The target is ribosomal silencing factor RsfS.

Target sequence: MRDLAVAALEDAKGQDIQVIDLADRSSFADYMIIVSGTSTRQVKAMSDRLIDNVRAHGIRPLGVEGAREAEWILVDLADVVVHLMLPQTRAFYNLEKLWAAPPASRSLRA

Starting nanobody, numbered sequentially along the chain: QVQLVESGGGLVQVGGSLRLSCVVSGSIFELEIVGWYRQAPGKRREMVADIPNEGKPKYAGSVKGRFTISRDNAKKTSYLQMNNVKPEDTGVYYCRLRGVGQYWGQGTQVTVSS

The predicted pose of the binder on its target:
């Protein structure tokens, strides 16, 4: 799933594709993928292309959120969660820092 | 599974204050972005505020300076402090998690009376 999703995003001209190995930090997914689109139109187009590609491989997304506004679309592919974001939205929430941060000095308990 | 339970809604007078709570179970709460959204009758659901574990909260322009979002990771709870409420703040308020998962609460009604 991870490699399929990355290939689809690259084909859709996604920018700054970041793959985060969630290891044991999440019981819901193995990987988080974060990608930027230059406009809401591109973010929507990348999301649609990702969904079409995984469906062509017999995989149905568990959920898609945010597609109407397309500033931040979340595509839940079960083992992989994909965040498609405008660059300013991505920088503000900074999911990479939060989820990729070393756990040595902090609790990850919810 | 993941559950979000909102509470603290009700009737509040114009200019008054109200505190909403959202208790979360079944997730790694501290790694999720917690948000509050609202829906007035006949309108689309809109973002009110959200807060990552680290970093600044974000507010809708219509509530900035009046509402404060916070989170208590030990209690897996988010709060929305609503001060100086206005009639346009009336609606159903929803708690939301975004991150590894996407989850919504059932909503709590806030009614601002004059």
């Amino acid at each position: 799933m991870r490699d399929l999703a990355v290939a689809a995003l690259e084909d859709a001209k996604g920018q700054d594709i970041q793959v985060i190995d969630l290891a044991d930090r999440s019981s819901f997914a193995d990987y988080m993928i974060i990608v930027s689109g230059t406009s809401t139109r591109q973010v929507k187009a990348m999301s649609d292309r990702l969904i079409d590609n995984v469906r062509a491989h017999g995989i149905r997304p568990l959920g898609v959120e945010g597609a109407r506004e397309a500033e931040w679309i979340l595509v839940d592919l079960a083992d992989v969660v994909v965040h498609l974001m405008l660059p300013q939205t991505r920088a503000f929430y900074n999911l990479e820092k939060l989820w990729a941060a070393p756990p040595a000095s902090r609790s990850l308990r919810a | 599974q993941v559950q979000l339970v909102e509470s603290g809604g009700g009737l509040v007078q114009v200019g008054g204050s109200l505190r909403l709570s959202c208790v979360v179970s079944g997730s790694i709460f501290e790694l999720e972005i917690v948000g509050w959204y609202r829906q007035a009758p006949g309108k689309r659901r809109e973002m009110v505020a959200d807060i990552p574990n680290e970093g600044k909260p974000k507010y809708a322009g219509s509530v900035k300076g009046r509402f404060t979002i916070s989170r208590d990771n030990a209690k897996k709870t988010s709060y929305l402090q609503m001060n100086n409420v206005k009639p346009e703040d009336t609606g159903v308020y929803y708690c939301r998690l975004r991150g590894v998962g996407q989850y919504w609460g059932q909503g709590t009604q806030v009614t601002v009376s004059s």

All structures and effects described here are predictions from a structural model, and none has been measured.

The first variant makes the binder swaps Pro57→Glu in CDR2 and Gly99→Phe in CDR3, and its predicted binding outlook is negative. Neither it nor the starting nanobody can be placed reliably on the target, so contacts offer no explanation. The starting sequence stands.

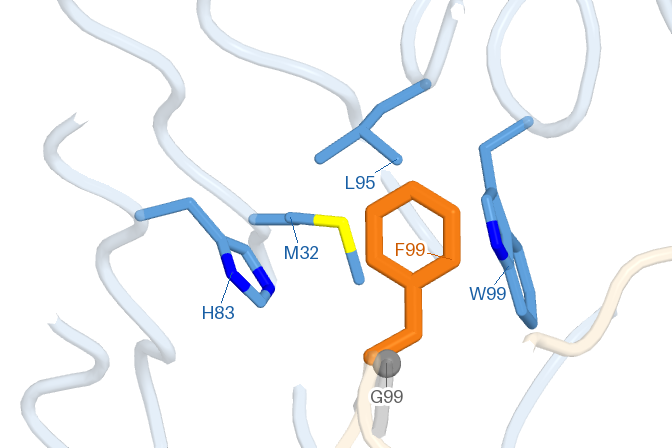
Gly99→Phe near target His83, Leu95 and Trp99, with the old side chain gray, the new one orange and target residues blue. Here and below, any dashes link polar atoms that lie close in one sampled model; a bond that most other predictions lack is treated as absent in the text.

Following Lys56→Arg and Gln102→Ser, predicted affinity increases. The binder now has a credible pose, in which its Ser102 hydrogen-bonds to target Glu65 and its Arg56 grazes target Phe92. A small hydroxyl suits a carboxylate partner, although either swap could be responsible. Both are kept.

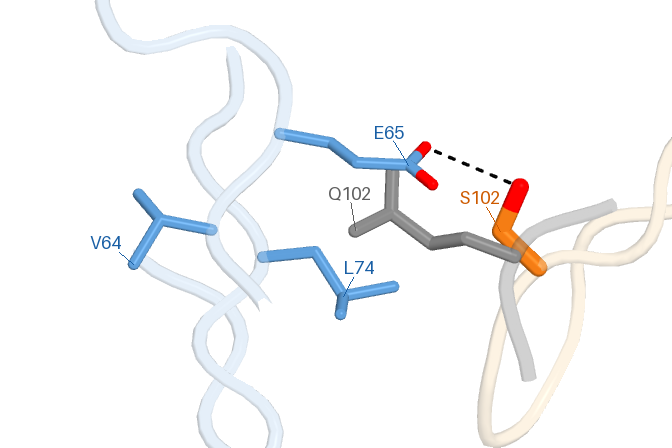
Gln102→Ser beside target Val64, Glu65 and Leu74.

With Leu31→Asn in CDR1 and Gly101→Arg and Tyr103→Trp in CDR3, the modelled complex is more stable. Where glycine offered little, Arg101 forms a salt bridge with target Asp76, hydrogen-bonds to the backbone of Phe28 and Ala78, and rests against Val81, using both its charged tip and its aliphatic stem. Asn31 trades a hydrogen bond with target Trp99 for one to the Leu98 backbone, while Trp103 preserves aromatic contact with target Phe28. All three carry forward.

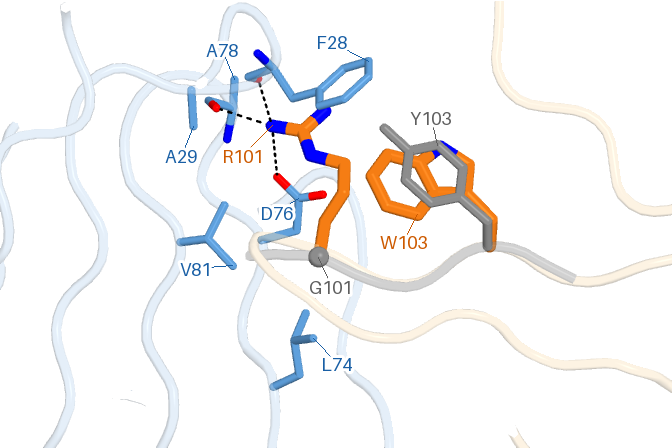
Gly101→Arg and Tyr103→Trp among target Phe28, Asp76, Ala78 and Val81.

After Pro52→Leu and Pro57→Val in CDR2, the computed interface is plausibly more stable. Pro52 made no lasting contact, whereas Leu52 lies against target Phe92 and Tyr93, a natural setting for a hydrophobic side chain. Position 57 still only brushes Phe92. Binder Arg56 gains a hydrogen bond to that residue's backbone, though binder Asn31 lets go of target Leu98. Both swaps are retained.

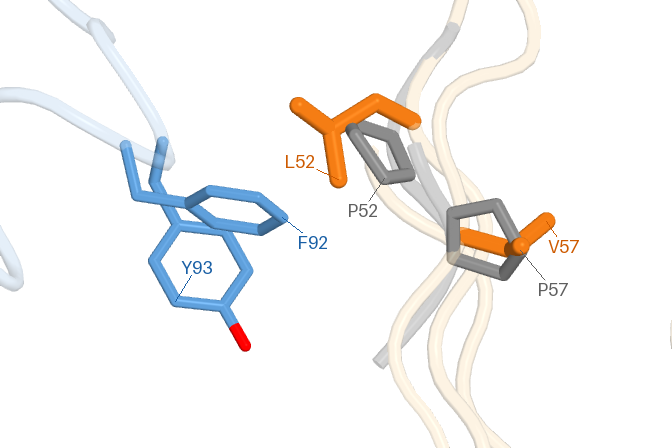
Pro52→Leu and Pro57→Val beside target Phe92 and Tyr93.

If Glu32→Gln and Arg101→Pro are introduced, the target is expected to find the binder a looser partner. Position 32 skims target Trp99 either way. Proline contacts target Phe28, Asp76 and Val81 but cannot supply arginine's salt bridge or hydrogen bonds, the likeliest cost, and the binder shifts position. Neither swap is kept.

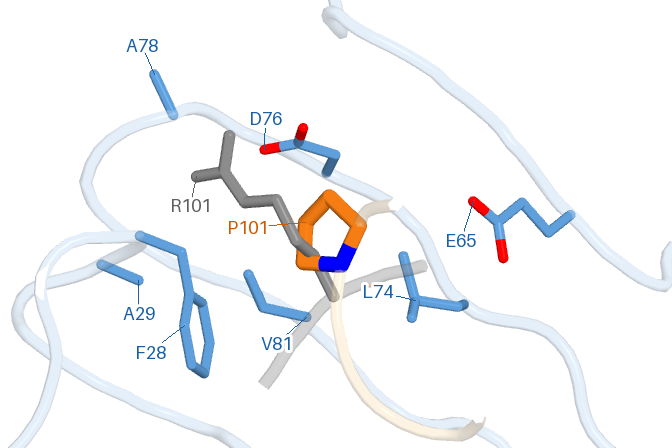
Arg101→Pro near target Phe28, Asp76, Ala78 and Val81.

With Asp50→Asn, Leu52→Asn and Arg98→Gln, the nanobody is predicted to bind far worse. Asn50 retains the hydrogen bond to target Tyr93, and Gln98 stays against target Trp72 while adding Leu74. Polar Asn52, however, scarcely reaches target Phe92 and Tyr93, suggesting that lost hydrophobic packing contributes. The variant is discarded.

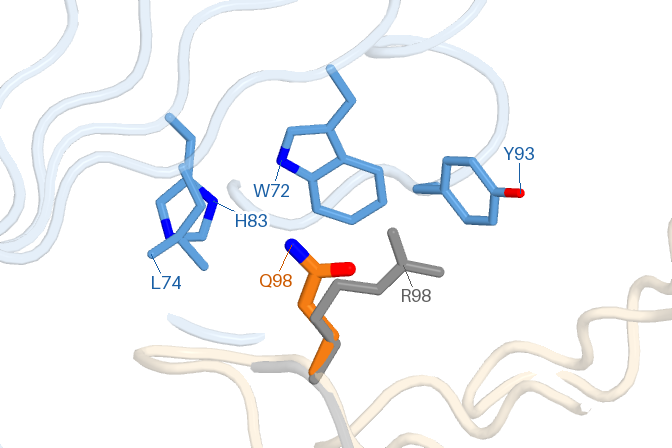
Arg98→Gln near target Trp72 and Leu74.

For Asn31→Lys, Asp50→Trp and Trp103→Arg, the predicted binding outlook is strongly negative. Lys31 gains a hydrogen bond to the target's Leu98 backbone and Trp50 keeps one to target Tyr93, but Arg103 nearly loses target Phe28. The missing aromatic contact or the added positive charge may be responsible. The best design so far stands.

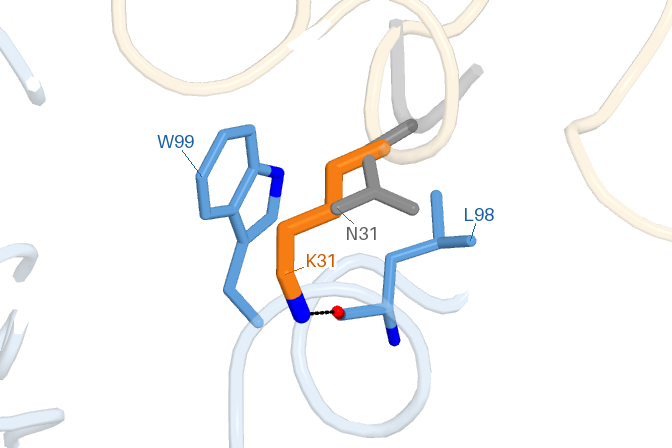
Asn31→Lys beside target Leu98 and Trp99.

Following Leu52→Ile, Asn53→Phe and Ser102→Met, predicted affinity decreases sharply. Ile52 holds target Tyr93 but loses Phe92, and Phe53, despite its size, still only grazes target Leu98. Met102 replaces the hydrogen bond to target Glu65 with packing against it and Leu74, and binder Arg96 loses its salt bridge to Glu65. Depriving that carboxylate of polar partners is probably costly. All three are dropped.

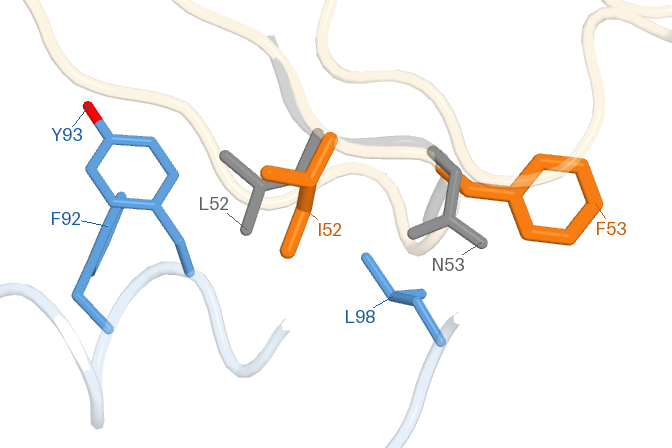
Leu52→Ile and Asn53→Phe near target Phe92, Tyr93 and Leu98.

With Asn53→Glu and Arg98→Trp, the modelled complex is less stable. Glu53 settles against target Leu98, and Trp98 meets target Trp72 as arginine did, while binder Ile33 loses that contact. These changes do not clearly explain the decline, and neither swap is adopted.

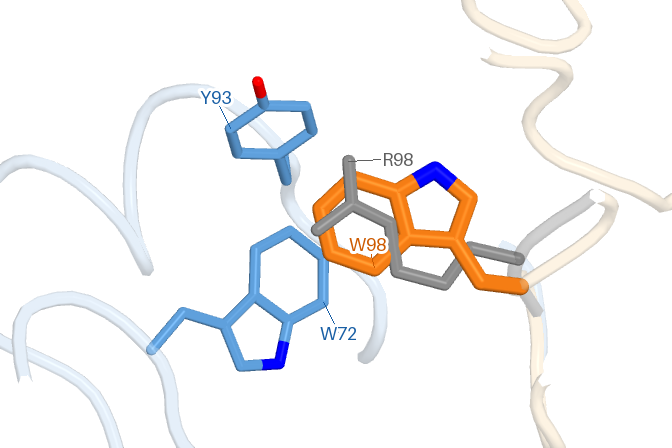
Arg98→Trp beside target Trp72 and Tyr93.

After Gly99→Asp and Ser102→Ala, the computed interface is plausibly less stable. Asp99 adds packing against target Leu95 and Trp99 and a hydrogen bond to the latter. Ala102, however, has no hydroxyl to offer target Glu65, and the salt bridge from binder Arg96 disappears again. These losses may outweigh the gains, and the pair is set aside.

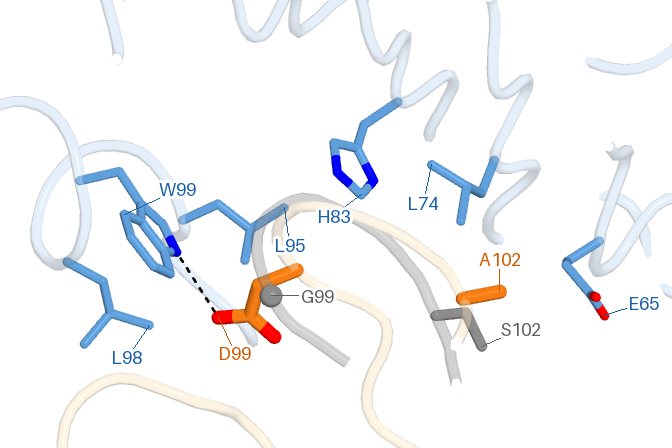
Gly99→Asp and Ser102→Ala among target Glu65, His83, Leu95 and Trp99.

If Ile28→Asp in CDR1 and Val100→Leu in CDR3 are introduced, the target is expected to find the binder a tighter partner. Asp28 lightly touches target Arg25 and Ser26, polar neighbours that isoleucine did not steadily engage. The longer Leu100 exchanges target Leu22 for Ala29 and Met32, keeping Trp99 and a backbone hydrogen bond to His83. Binder Asn31 and Gly99 gain hydrogen bonds to target Leu98 and Trp99, respectively. This becomes the best design so far.

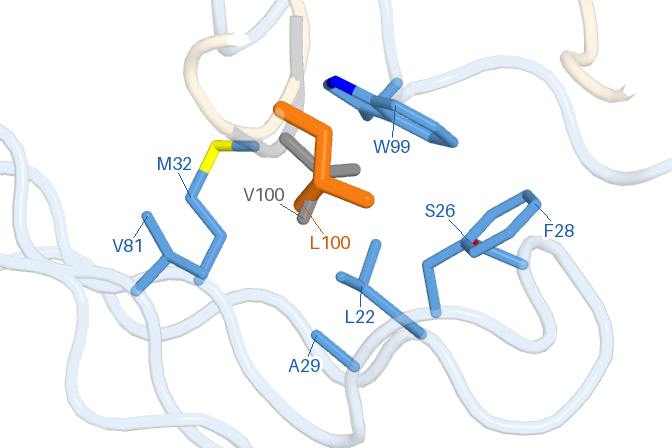
Val100→Leu among target Leu22, Ala29, Met32 and Trp99.

With Asp28→Ile and Ser102→Gln, the nanobody is predicted to bind far worse. Ile28 gives up the light contacts with target Arg25 and Ser26, yet Gln102 still hydrogen-bonds to target Glu65, so local contacts hardly explain so large a drop. Indirect changes may matter, including the lost hydrogen bond between binder Asn31 and target Leu98. Neither reversion is kept.

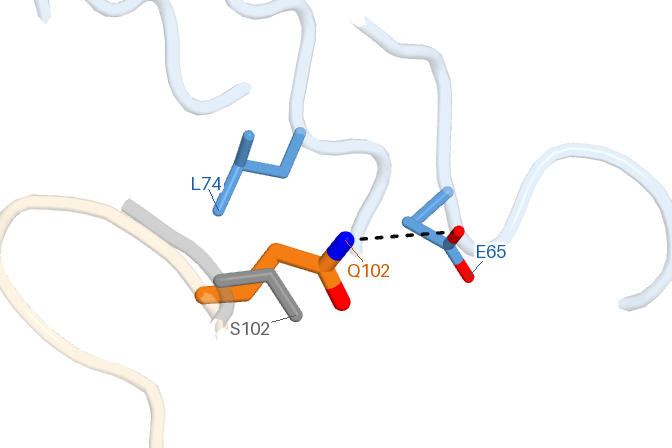
Ser102→Gln beside target Glu65 and Leu74.

For Leu100→Val and Arg101→Leu, the predicted binding outlook is negative. Val100 exchanges target Ala29 and Met32 for Leu22 and Val81. Leu101 lies against target Phe28, Asp76 and Val81 without arginine's polar bonds, suggesting, as proline did, that packing alone is a poor substitute here. Both are dropped.

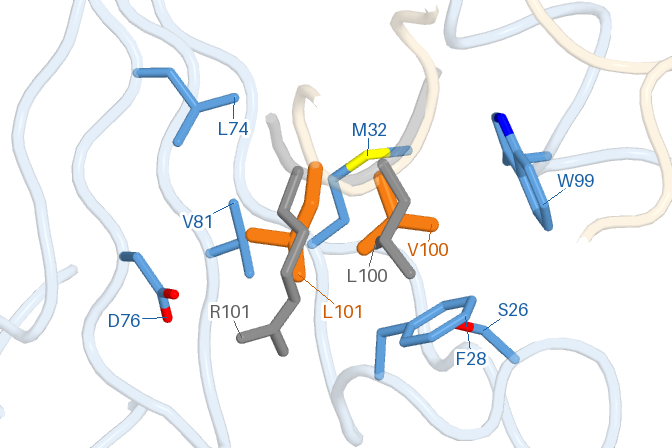
Leu100→Val and Arg101→Leu near target Phe28, Met32, Asp76 and Val81.

Following Asp50→Val, Gly99→Met and Arg101→Leu, predicted affinity decreases greatly. Met99 adds contacts with target Leu95, Leu98 and Trp99, but Val50 loses the hydrogen bond to target Tyr93, and Leu101 again forfeits the salt bridge to target Asp76. The extra hydrophobic surface apparently fails to compensate, and the variant is rejected.

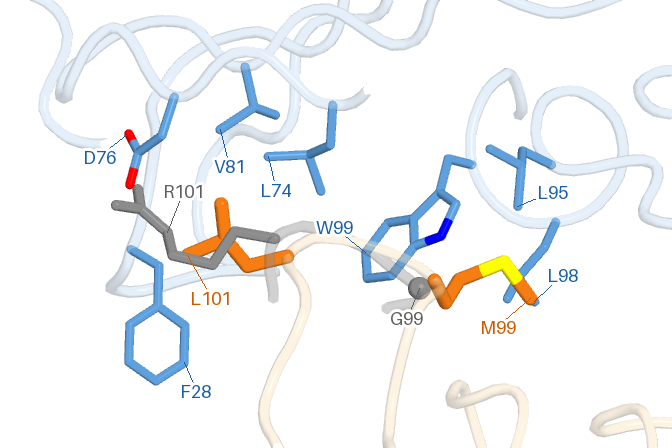
Arg101→Leu and Gly99→Met among target Phe28, Asp76, Leu95 and Trp99.

With Lys58→Met and Ser102→Arg, the modelled complex is much less stable. Met58, in CDR2, touches target Phe92 as lysine did. Despite its complementary charge, Arg102 forms no salt bridge with target Glu65 and merely rests against it and Leu74, perhaps being too long to reproduce serine's hydrogen bond. Neither swap carries forward.

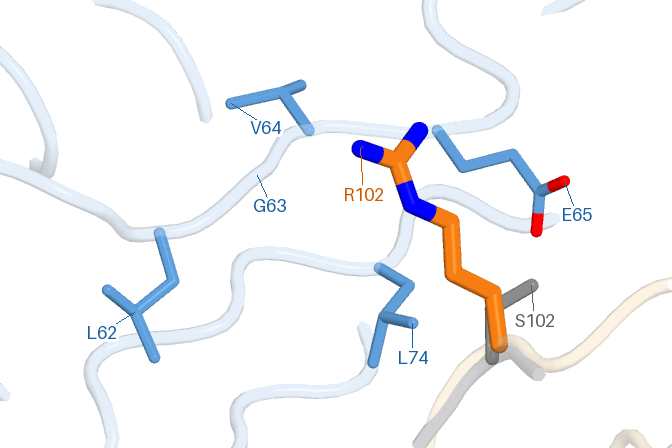
Ser102→Arg near target Leu62, Glu65 and Leu74.

After Asn31→Asp and Asp50→Ser, the computed interface is plausibly far less stable. Asp31, lacking asparagine's amide donor, loses the hydrogen bond to the target's Leu98 backbone. The shorter Ser50 hardly reaches target Tyr93 and no longer bonds to it. Either loss could contribute, and both swaps are discarded.

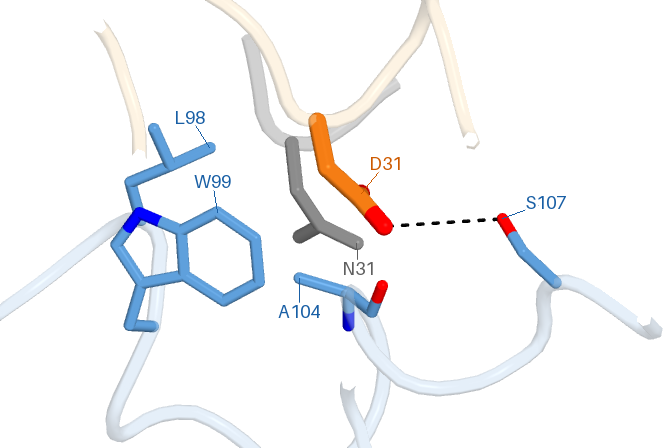
Asn31→Asp beside target Leu98 and Trp99.

If Asp28→Thr and Leu100→Ala are introduced, the target is expected to find the binder an essentially unchanged partner. Thr28 still grazes target Arg25. Ala100 keeps target Trp99 but loses Ala29, Met32 and the hydrogen bond to His83. New contacts from binder Asn31 and Glu32 to target Trp99 may compensate. The best design so far is retained.

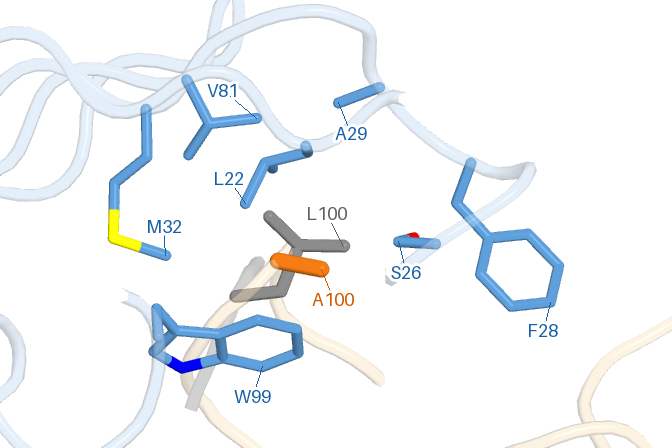
Leu100→Ala among target Ala29, Met32 and Trp99.

The best design overall, predicted to bind far better than the start, carries Ile28→Asp, Leu31→Asn, Pro52→Leu, Lys56→Arg, Pro57→Val, Val100→Leu, Gly101→Arg, Gln102→Ser and Tyr103→Trp.

Final sequence: QVQLVESGGGLVQVGGSLRLSCVVSGSDFENEIVGWYRQAPGKRREMVADILNEGRVKYAGSVKGRFTISRDNAKKTSYLQMNNVKPEDTGVYYCRLRGLRSWWGQGTQVTVSS

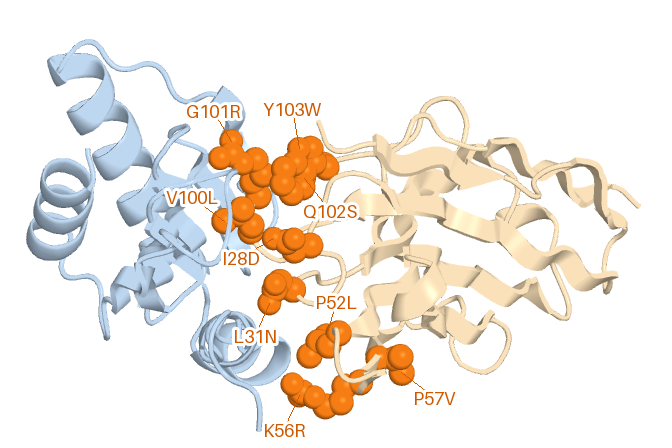
The final complex, with the target pale blue, the binder pale orange and side chains that differ from the start as orange spheres.

Because no swap is tested alone, the preferences of RsfS are inferred. In CDR3, the predictions favor well-fitted partners for two target carboxylates: binder Arg101 for Asp76 and the nearby backbone, and the small hydroxyl of binder Ser102, supported by Arg96, for Glu65. They also favor an aromatic residue at binder position 103 against target Phe28, leucine at 52 across target Phe92 and Tyr93, aspartate at 50 bonding to target Tyr93, and asparagine at 31 bonding to the target's Leu98 backbone. Binder position 100 meets target Trp99 with every aliphatic side chain tried and appears more tolerant of size.

The predictions argue against nonpolar residues at binder position 101, larger or hydroxyl-free residues at 102, and replacing Leu52, Arg98 or Trp103. Every variant that replaces binder Asp50 is predicted to bind far worse, even when its hydrogen bond survives. Extra packing, as at binder position 99, does not appear to repay the loss of well-placed polar bonds.